# Antibody contacts with a gammaproteobacterial metal-binding protein

The target was a metal-binding protein from Gammaproteobacteria: MNNSKCFTNTECEYYPCHSVKGDLNCLFCYCPLYFLDCPGNFIMIDGKIKDCSSCVFPHQGEKSWDLVQAELQKAISK

The starting antibody Fv, numbered sequentially along each chain, was: VH: QVQLQQPGSELVRPGASVKLSCKASGYSYTRYYAHWVKQRPGQGLEWIGNIVTGYDLTNYNEKFKRKATLTVDTSSNTAYMELSSLTSEDSAVYFCTVQNYQYWGQGTSVTVSS VL: DVVMTQTPLSLPVSLGDQASISCRSSQSSLHHKGHSFLHWYLQKPGQSPKLLIYKESIRLSGVPDRFSGSGSGTDFTLKISRVEAEDLGVYFCSQQRGDELTFGGGTKLEIK

Computed backbone of the complex, before any changes:
């Protein structure tokens, strides 16, 4: 893994926490989109708690860098 | 409140195609995923695939890759699934579901008859 | 391919009984910090599935505490401590891997 846009942590005790095509991108293990209105696949528990634990949107190899940056840019532009 | 509206039934001929709709209110297909699930009578449920149009992300169960085509019409906030080359094996109830499978439509019963 | 096996296929009960439904996966479930991506749904006649239990043991809003889920790896159980008439229907387990769900064949909870 030689790219600043994707990091796969095979030494993580939870590896692999998601099933993705290609490399599991761990750069966004703490997803910067959590507190935003994001297009990720999440569930609302009790209408209050956003649970993203099954979401693969930010973990899909190098392309997830561009996906996350686009969403961050949308949030800044508002 | 998220609500998903599906037509109740479709009667179609073998070999034809059908395009099933799922209109959302309280949920936007321009930003968020739509998922589709098949249920045959007396059988379990099968995941077909999902789509989010903002990033051209479409995923299919390999079993349905040549059967189903998922699209979204953002102007009407409606998700579509087209089923092609219909056979009796395609007779089933088809659900749309959203928000990581938390909210479901009532399903469309497709009957393929000669 | 992941295969999900539910037992029993039919579970006749009297109201007030305990009920226990088993779900076994052919592949170990992925998990997030010890919570497996194994979910439970109830489908009542003529209705769509309703999510009851998320990630093996988390009850969603409006789900009574008489429902409890447990398990890990390949073996999972849903228990209902005192069955009520509103609990009758078909229960499905599902395993989530990425965006894809794989469902069990269902267990019909019905009156004796």
């Amino acid at each position: 893994m030689n790219n600043s846009k994707c990091f796969t942590n095979t030494e993580c005790e939870y590896y692999p926490c998601h099933s993705v095509k290609g490399d599991l991108n761990c750069l966004f293990c703490y997803c910067p989109l959590y507190f935003l209105d994001c297009p990720g696949n999440f569930i609302m528990i009790d209408g209050k708690i956003k649970d993203c634990s099954s979401c693969v949107f930010p973990h899909q190899g190098e392309k997830s860098w561009d996906l996350v940056q686009a969403e961050l840019q949308k949030a800044i532009s508002k | 409140q998220v609500q998903l509206q599906q037509p109740g039934s479709e009667l179609v001929r073998p070999g034809a195609s059908v395009k099933l709709s799922c209109k959302a209110s309280g949920y936007s297909y321009t930003r968020y995923y739509a998922h589709w699930v098949k249920q045959r009578p007396g059988q379990g449920l099968e995941w077909i695939g999902n789509i989010v149009t903002g990033y051209d992300l479409t995923n299919y169960n390999e079993k349905f890759k040549r059967k189903a085509t998922l699209t979204v019409d953002t102007s009407s906030n409606t998700a579509y699934m087209e089923l092609s080359s219909l056979t009796s094996e395609d007779s089933a109830v088809y659900f749309c579901t959203v928000q990581n499978y938390q909210y479901w439509g009532q399903g469309t019963s497709v009957t393929v008859s000669s | 391919d992941v295969v999900m096996t539910q037992t029993p296929l039919s579970l006749p009960v009297s109201l007030g009984d305990q009920a226990s439904i088993s779900c076994r996966s052919s592949q170990s479930s992925l998990h997030h910090k010890g919570h497996s991506f194994l979910h439970w749904y109830l489908q009542k006649p003529g209705q769509s599935p309703k999510l009851l239990i998320y990630k093996e043991s988390i009850r969603l809003s409006g789900v009574p505490d008489r429902f409890s889920g447990s398990g890990s790896g390949t073996d999972f159980t849903l228990k209902i401590s005192r069955v009520e008439a509103e609990d009758l229907g078909v229960y499905f387990c599902s395993q989530q891997r990425g965006d894809e769900l794989t469902f069990g064949g269902g267990t019909k909870l019905e009156i004796k």

All structures, and all verdicts on whether a swap strengthened, weakened or preserved binding, were computed rather than measured.

## The VL loops near the target's Y14 and S19

The first design carried VL R97E, a charge reversal in CDR-L3, where the arginine only grazed the target's S19. Predicted binding was unchanged, and the starting design stayed in place. The glutamate was just as marginal, while VH Y55 lost contact with target P39 and VL S61 lost its backbone hydrogen bond to target D46. Charge probably mattered little with no charged partner in contact.

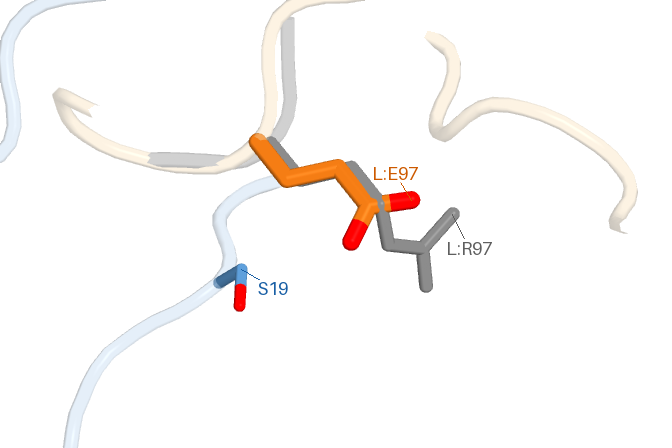
VL R97E beside target S19, with the old side chain in gray, the new one in orange and the target in blue. The close-ups each come from a single predicted structure, whose polar contacts are dashed; only those that persist from model to model count as bonds in the text.

VL H31Y replaced a CDR-L1 histidine that brushed the target's Y14 and C17. The swap was neutral in silico and was not kept. The tyrosine packed against target Y14, and neighboring VL H32 moved from target S53 to C17, suggesting a rearrangement with little net gain.

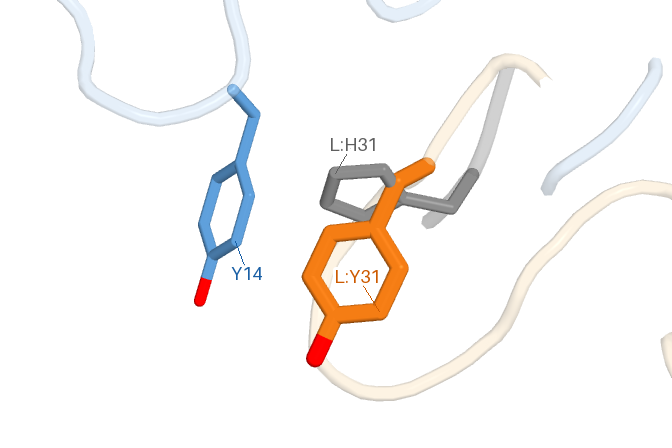
VL H31Y with target Y14.

In CDR-L3, VL G98Y put a large ring where glycine had lightly touched the target's S19, S54 and V56. The predicted effect was negative, so glycine stayed. The tyrosine rested on target S19, but VL L30 lost its packing against target H18. The loop may have needed the small size or backbone freedom of glycine.

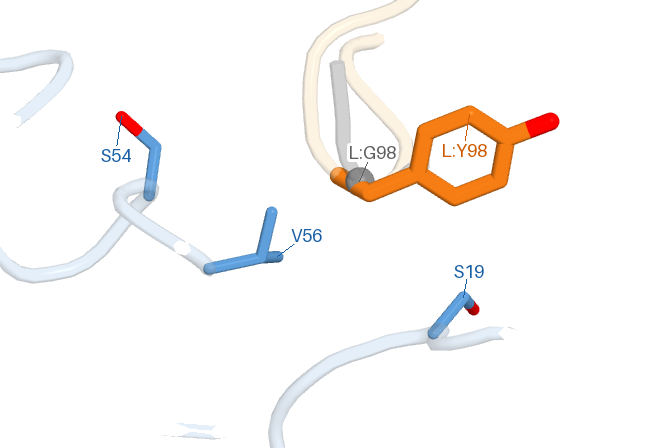
VL G98Y with target S19, S54 and V56.

## CDR-H1 and the target's D37

VH R31S exchanged an arginine that formed salt bridges with the target's D37 and E71, hydrogen-bonded to the D37 backbone and lay near the positively charged K74. Predicted binding was improved, and this became the best design so far. The serine packed on target P39. VH Y29 gained packing against target D37 and F42, and VH Y33 against F57, while VH Y32 lost its contacts with target D37, C38 and P39. Relief of charge repulsion and repacking of the loop may have outweighed the salt bridges, which often contribute little when exposed to water.

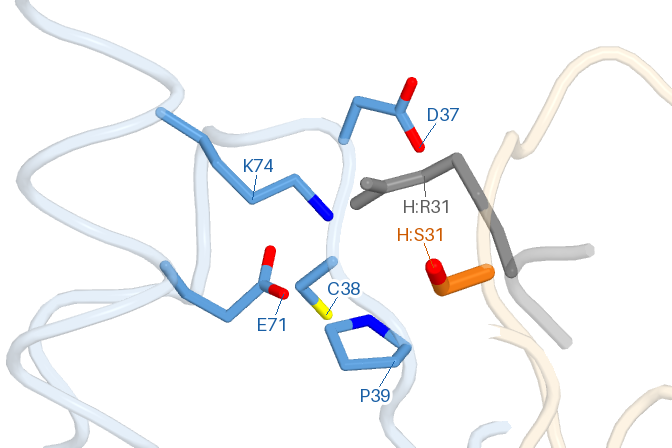
VH R31S with target D37, C38, P39, E71 and K74.

On that background, VH T30D replaced a threonine that hydrogen-bonded to target D37 through both backbone and side chain. Predicted binding held level, and threonine was retained. The aspartate gave up those bonds for a salt bridge with the target's K78, apparently an even trade.

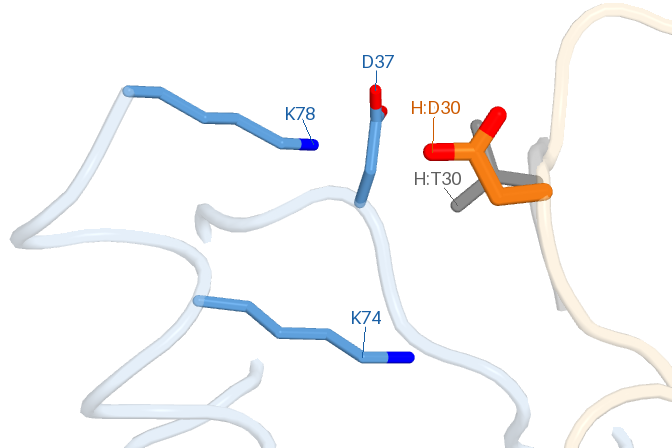
VH T30D with target D37, K74 and K78.

VH S28P introduced proline where serine had only skimmed target D37. The predicted effect was neutral, and the swap was set aside. Proline made no lasting contact with the target, and VL L30 lost contact with target H18. This position seemed peripheral to the interface.

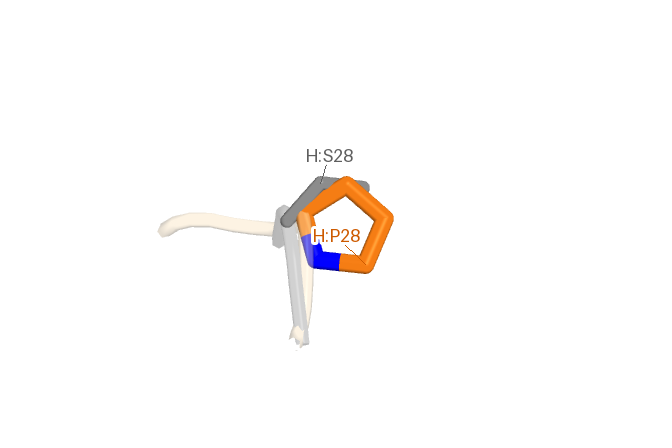
VH S28P, with no target residue near enough to be drawn.

## The target surface from S53 to L67

VL D99L placed a hydrophobic side chain in CDR-L3, where aspartate had scarcely reached the target's N41 and V56. It matched the best design so far in silico and was not carried forward. Leucine packed on both residues, but VH Y55 came away from target P39, which may have offset the gain.

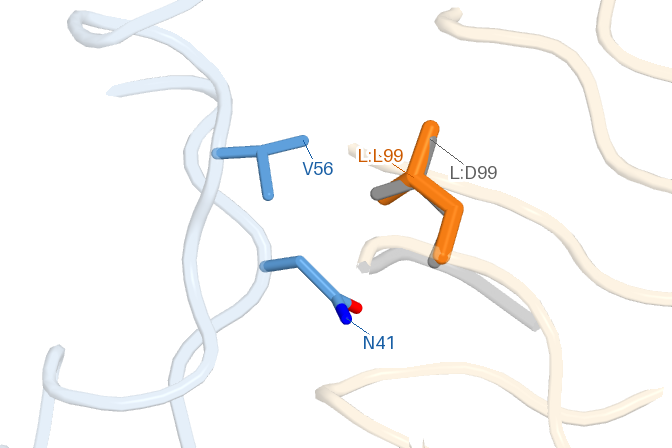
VL D99L with target N41 and V56.

In CDR-H2, VH L57M altered a leucine lying against L67 on a target helix. Predicted binding was unchanged, so leucine remained. Methionine made the same contact, suggesting that either hydrophobic side chain could cover this patch.

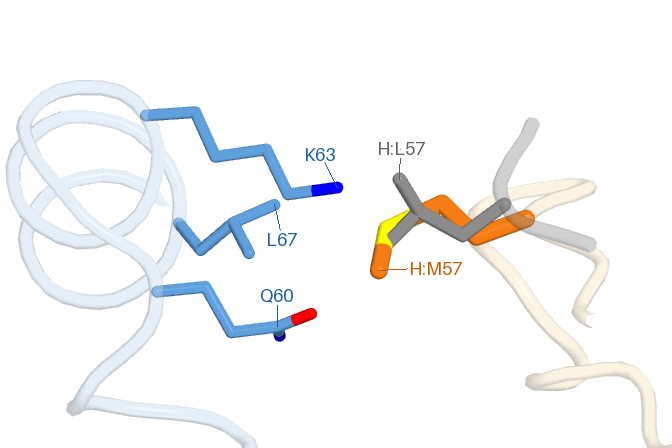
VH L57M with target Q60, K63 and L67.

VL F37Y added a hydroxyl to a CDR-L1 ring that rested on the target's S53 and S54. The prediction showed no clear difference, and phenylalanine stayed. Tyrosine kept the packing and added hydrogen bonds to the backbone of target C17 and S53. Polar groups must shed water to pair up, and that cost may have cancelled the benefit.

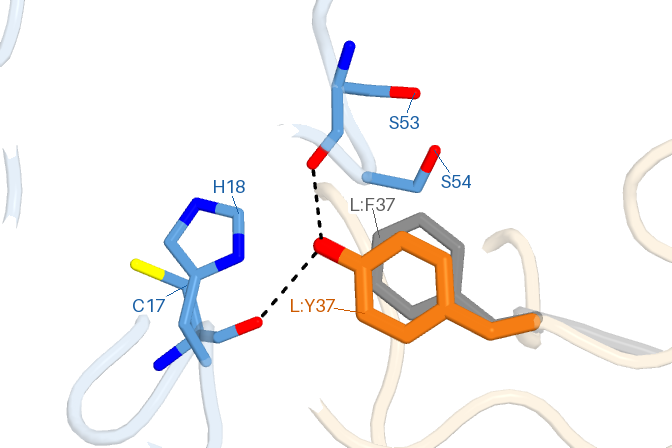
VL F37Y with target C17, H18, S53 and S54.

VH V52W enlarged a CDR-H2 valine that made only glancing contact with the target's P39 and F57. Predicted binding was greatly reduced, and the swap was dropped. Tryptophan packed on both residues, VH Y32 regained its hydrogen bond to target D37, and VH Y55 reached target A70. However, VH Y29 lost target D37 and F42, and VH S31 lost P39. The bulky ring probably disturbed the CDR-H1 arrangement that had come with VH R31S.

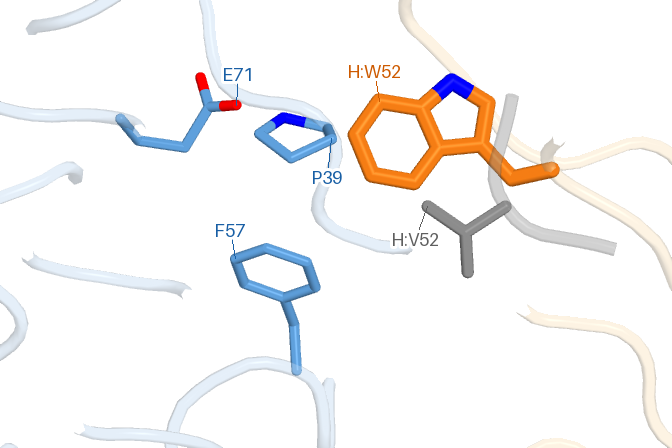
VH V52W with target P39, F57 and E71.

## The target loop and strand from C38 to M44

VH Y29R replaced the CDR-H1 tyrosine that lay against the target's D37 and F42. The predicted effect was positive, and VH R31S + Y29R became the best design so far. Arginine still packed on target F42 and now hydrogen-bonded to the backbone of C38, P39 and G40. It probably suited this target loop because its long stem could maintain packing while its guanidinium group donated hydrogen bonds to backbone carbonyls.

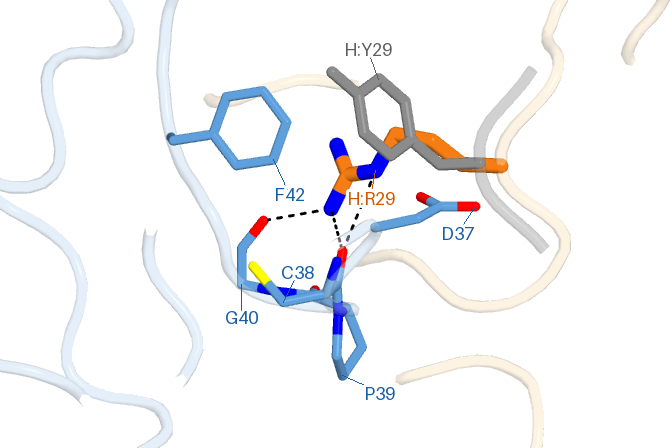
VH Y29R with target D37, C38, P39, G40 and F42.

VL Q96N shortened a CDR-L3 glutamine at the edge of contact with the target's N41 and S54. Predicted binding stayed about the same, and the swap was not adopted. The asparagine's backbone hydrogen-bonded to target S54, and VL R97 gained hydrogen bonds to the backbone of target P16 and S19. Meanwhile, VH N100 lost its bond to target S54, and VL L30 and VL H32 came off target S19 and S53, respectively. Gains and losses appeared to balance.

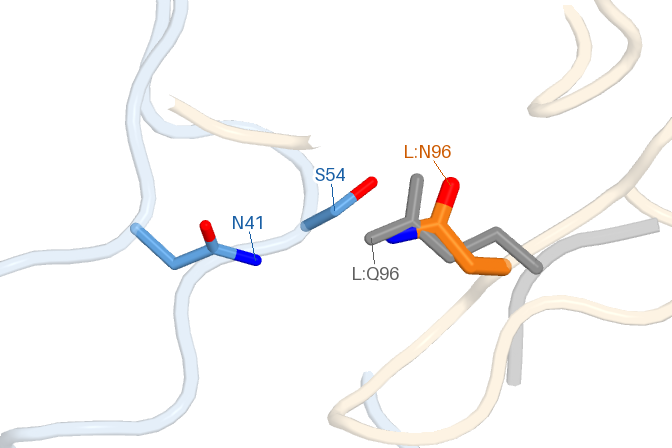
VL Q96N with target N41 and S54.

In CDR-H3, VH Q102Y replaced a glutamine that packed on I43 in a target strand and hydrogen-bonded to the backbone of the adjacent M44. The design performed about equally in silico, so glutamine remained. Tyrosine kept the packing but lacked the hydrogen bond, a loss its broad ring may have made up for.

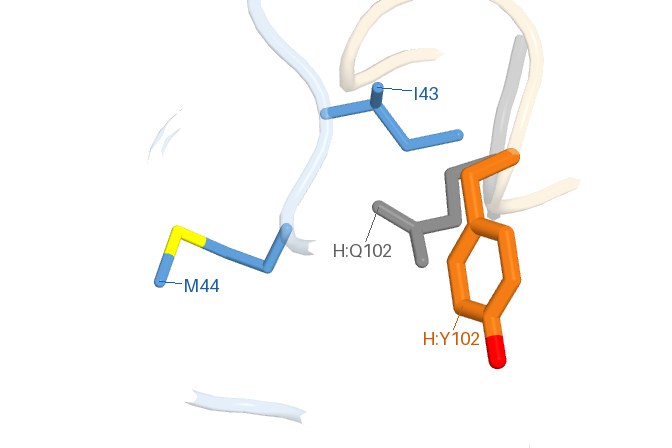
VH Q102Y with target I43 and M44.

VH Q102N shortened that same glutamine, with its contacts to target I43 and M44, by one methylene. This design underperformed in silico and was discarded. Asparagine packed on I43 without bonding to M44, and VH Q99 lost its packing against target F42. The missing bond alone was an unlikely explanation, since tyrosine had lacked it too. Asparagine may have been too small to compensate or to support the neighboring packing.

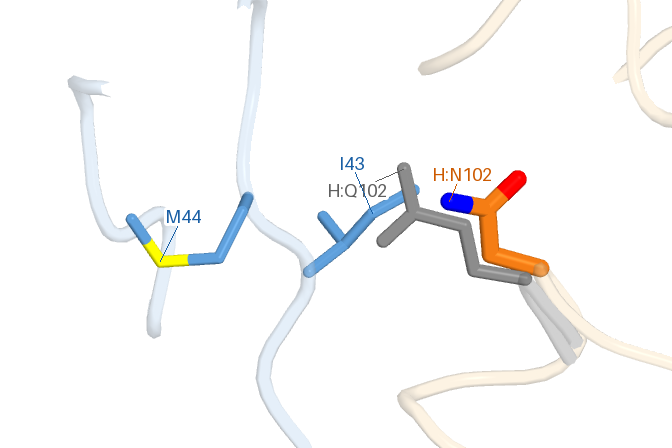
VH Q102N with target I43 and M44.

## The patches around the target's P39 and H18

VH V52Y put a phenol ring in place of the CDR-H2 valine that grazed the target's P39 and F57. The predicted effect was strongly negative, and valine stayed. Tyrosine packed on both and hydrogen-bonded to target E71, but VH S31 and VH Y55 lost target P39, and VH Y33 lost G40. Like tryptophan, it seemed to make its own contacts by crowding out those of its neighbors.

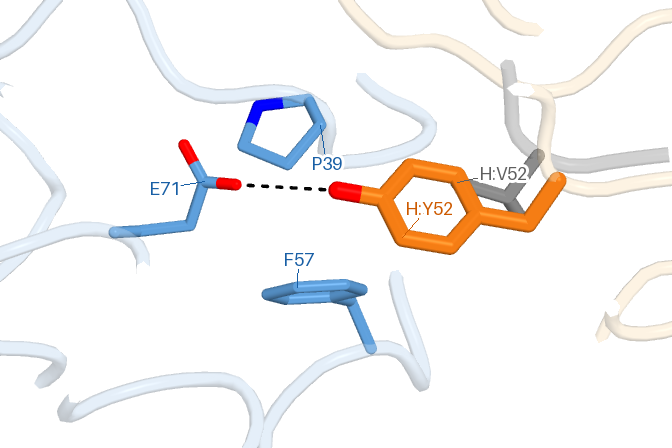
VH V52Y with target P39, F57 and E71.

VL L30A trimmed a CDR-L1 leucine that lay on the target's H18 and S19. Predicted binding was preserved, though the swap was not kept. Alanine still packed on H18 but no longer on S19, and VH Y55 lost contact with target P39. The leucine's extra bulk apparently added little.

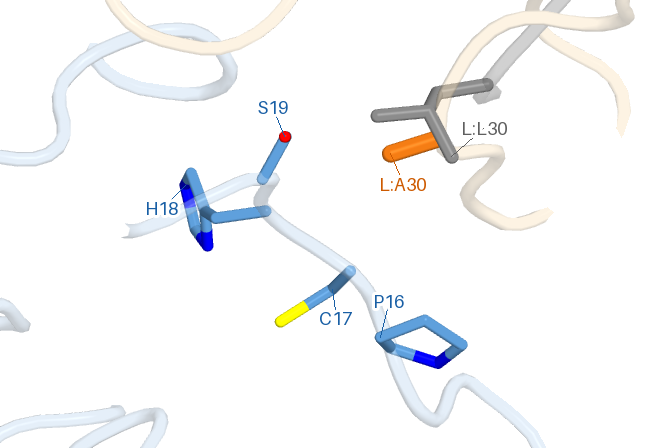
VL L30A with target P16, C17, H18 and S19.

VH Y55N exchanged a CDR-H2 tyrosine that packed on the target's P39, F57, L67 and E71 and also hydrogen-bonded to E71. Predicted binding was reduced, so tyrosine was retained. Asparagine made only faint contact with target F57 and L67. It probably lacked the reach and surface needed to span the target's loops and helix.

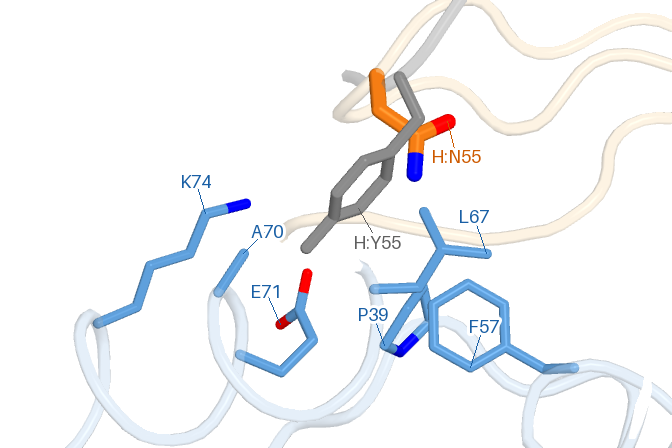
VH Y55N with target P39, F57, L67, A70, E71 and K74.

VH R29N put a short, neutral amide in place of the arginine that packed on target F42 and bonded to the backbone from C38 to G40. The design underperformed the best design so far in silico, and arginine stayed. Asparagine instead packed on target D37 and hydrogen-bonded to its backbone. With the earlier tyrosine, this suggested that neither bulk nor polarity alone matched arginine's combination of length, positive charge and hydrogen-bond donors.

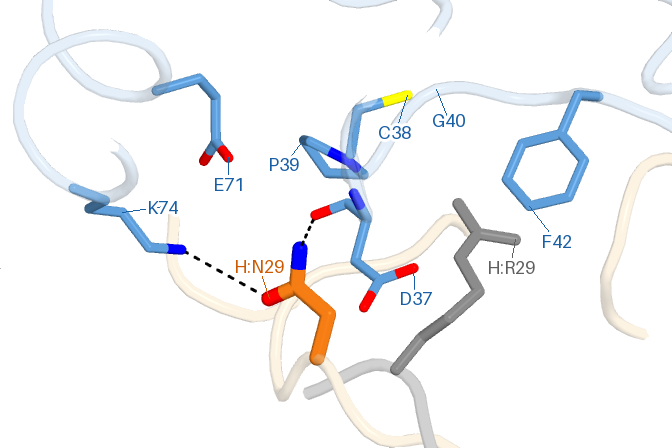
VH R29N with target D37, C38, P39, G40, F42, E71 and K74.

## What this target wants from a binder

The best design overall carried VH Y29R + R31S: VH: QVQLQQPGSELVRPGASVKLSCKASGYSRTSYYAHWVKQRPGQGLEWIGNIVTGYDLTNYNEKFKRKATLTVDTSSNTAYMELSSLTSEDSAVYFCTVQNYQYWGQGTSVTVSS VL: DVVMTQTPLSLPVSLGDQASISCRSSQSSLHHKGHSFLHWYLQKPGQSPKLLIYKESIRLSGVPDRFSGSGSGTDFTLKISRVEAEDLGVYFCSQQRGDELTFGGGTKLEIK

It far outperformed the starting design in silico, although its interface was predicted with only moderate confidence.

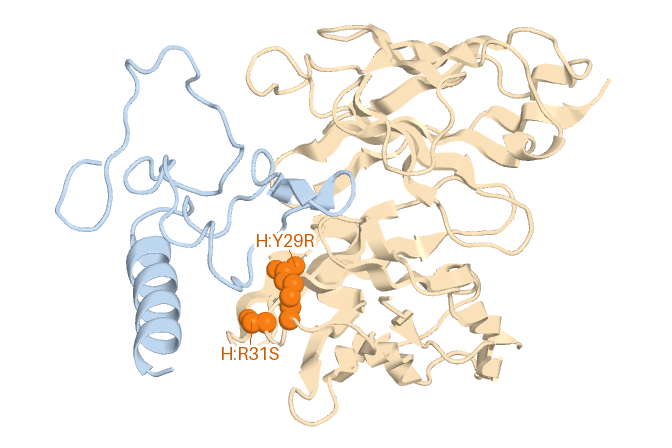
The whole final complex, with the target in pale blue, the binder in pale orange and the side chains of VH Y29R + R31S as orange spheres.

The predictions favored a close fit around the target's loop from C38 to F42. At VH position 29 they preferred arginine, a long hydrogen-bond donor able to reach the backbone while packing on F42. At VH position 31 they preferred a small serine against target P39 to an arginine near target K74. The aromatic ring of VH Y55 linked this loop to the target's helix, while VH position 57 accepted leucine or methionine. Against target I43, VH position 102 did better with glutamine or tyrosine than with asparagine.

Other modelled contacts came from residues that were never swapped, so their importance remained untested. VH Y33, VH H35 and VH N100 surrounded target N41, and VH Q99 packed on target F42. VL Y54 lay against target I43, I45 and D51 and hydrogen-bonded to D51 and S54, while VL K55 formed a salt bridge with target D51.

The predictions disfavored large rings at VH V52 most strongly, and also disfavored tyrosine at VL G98 and asparagine at VH positions 29, 55 and 102. None of the VL swaps improved predicted binding, even when it added packing or hydrogen bonds. Overall, the predictions favored side chains that reached the target while leaving room for their neighbors to pack around its P39 loop.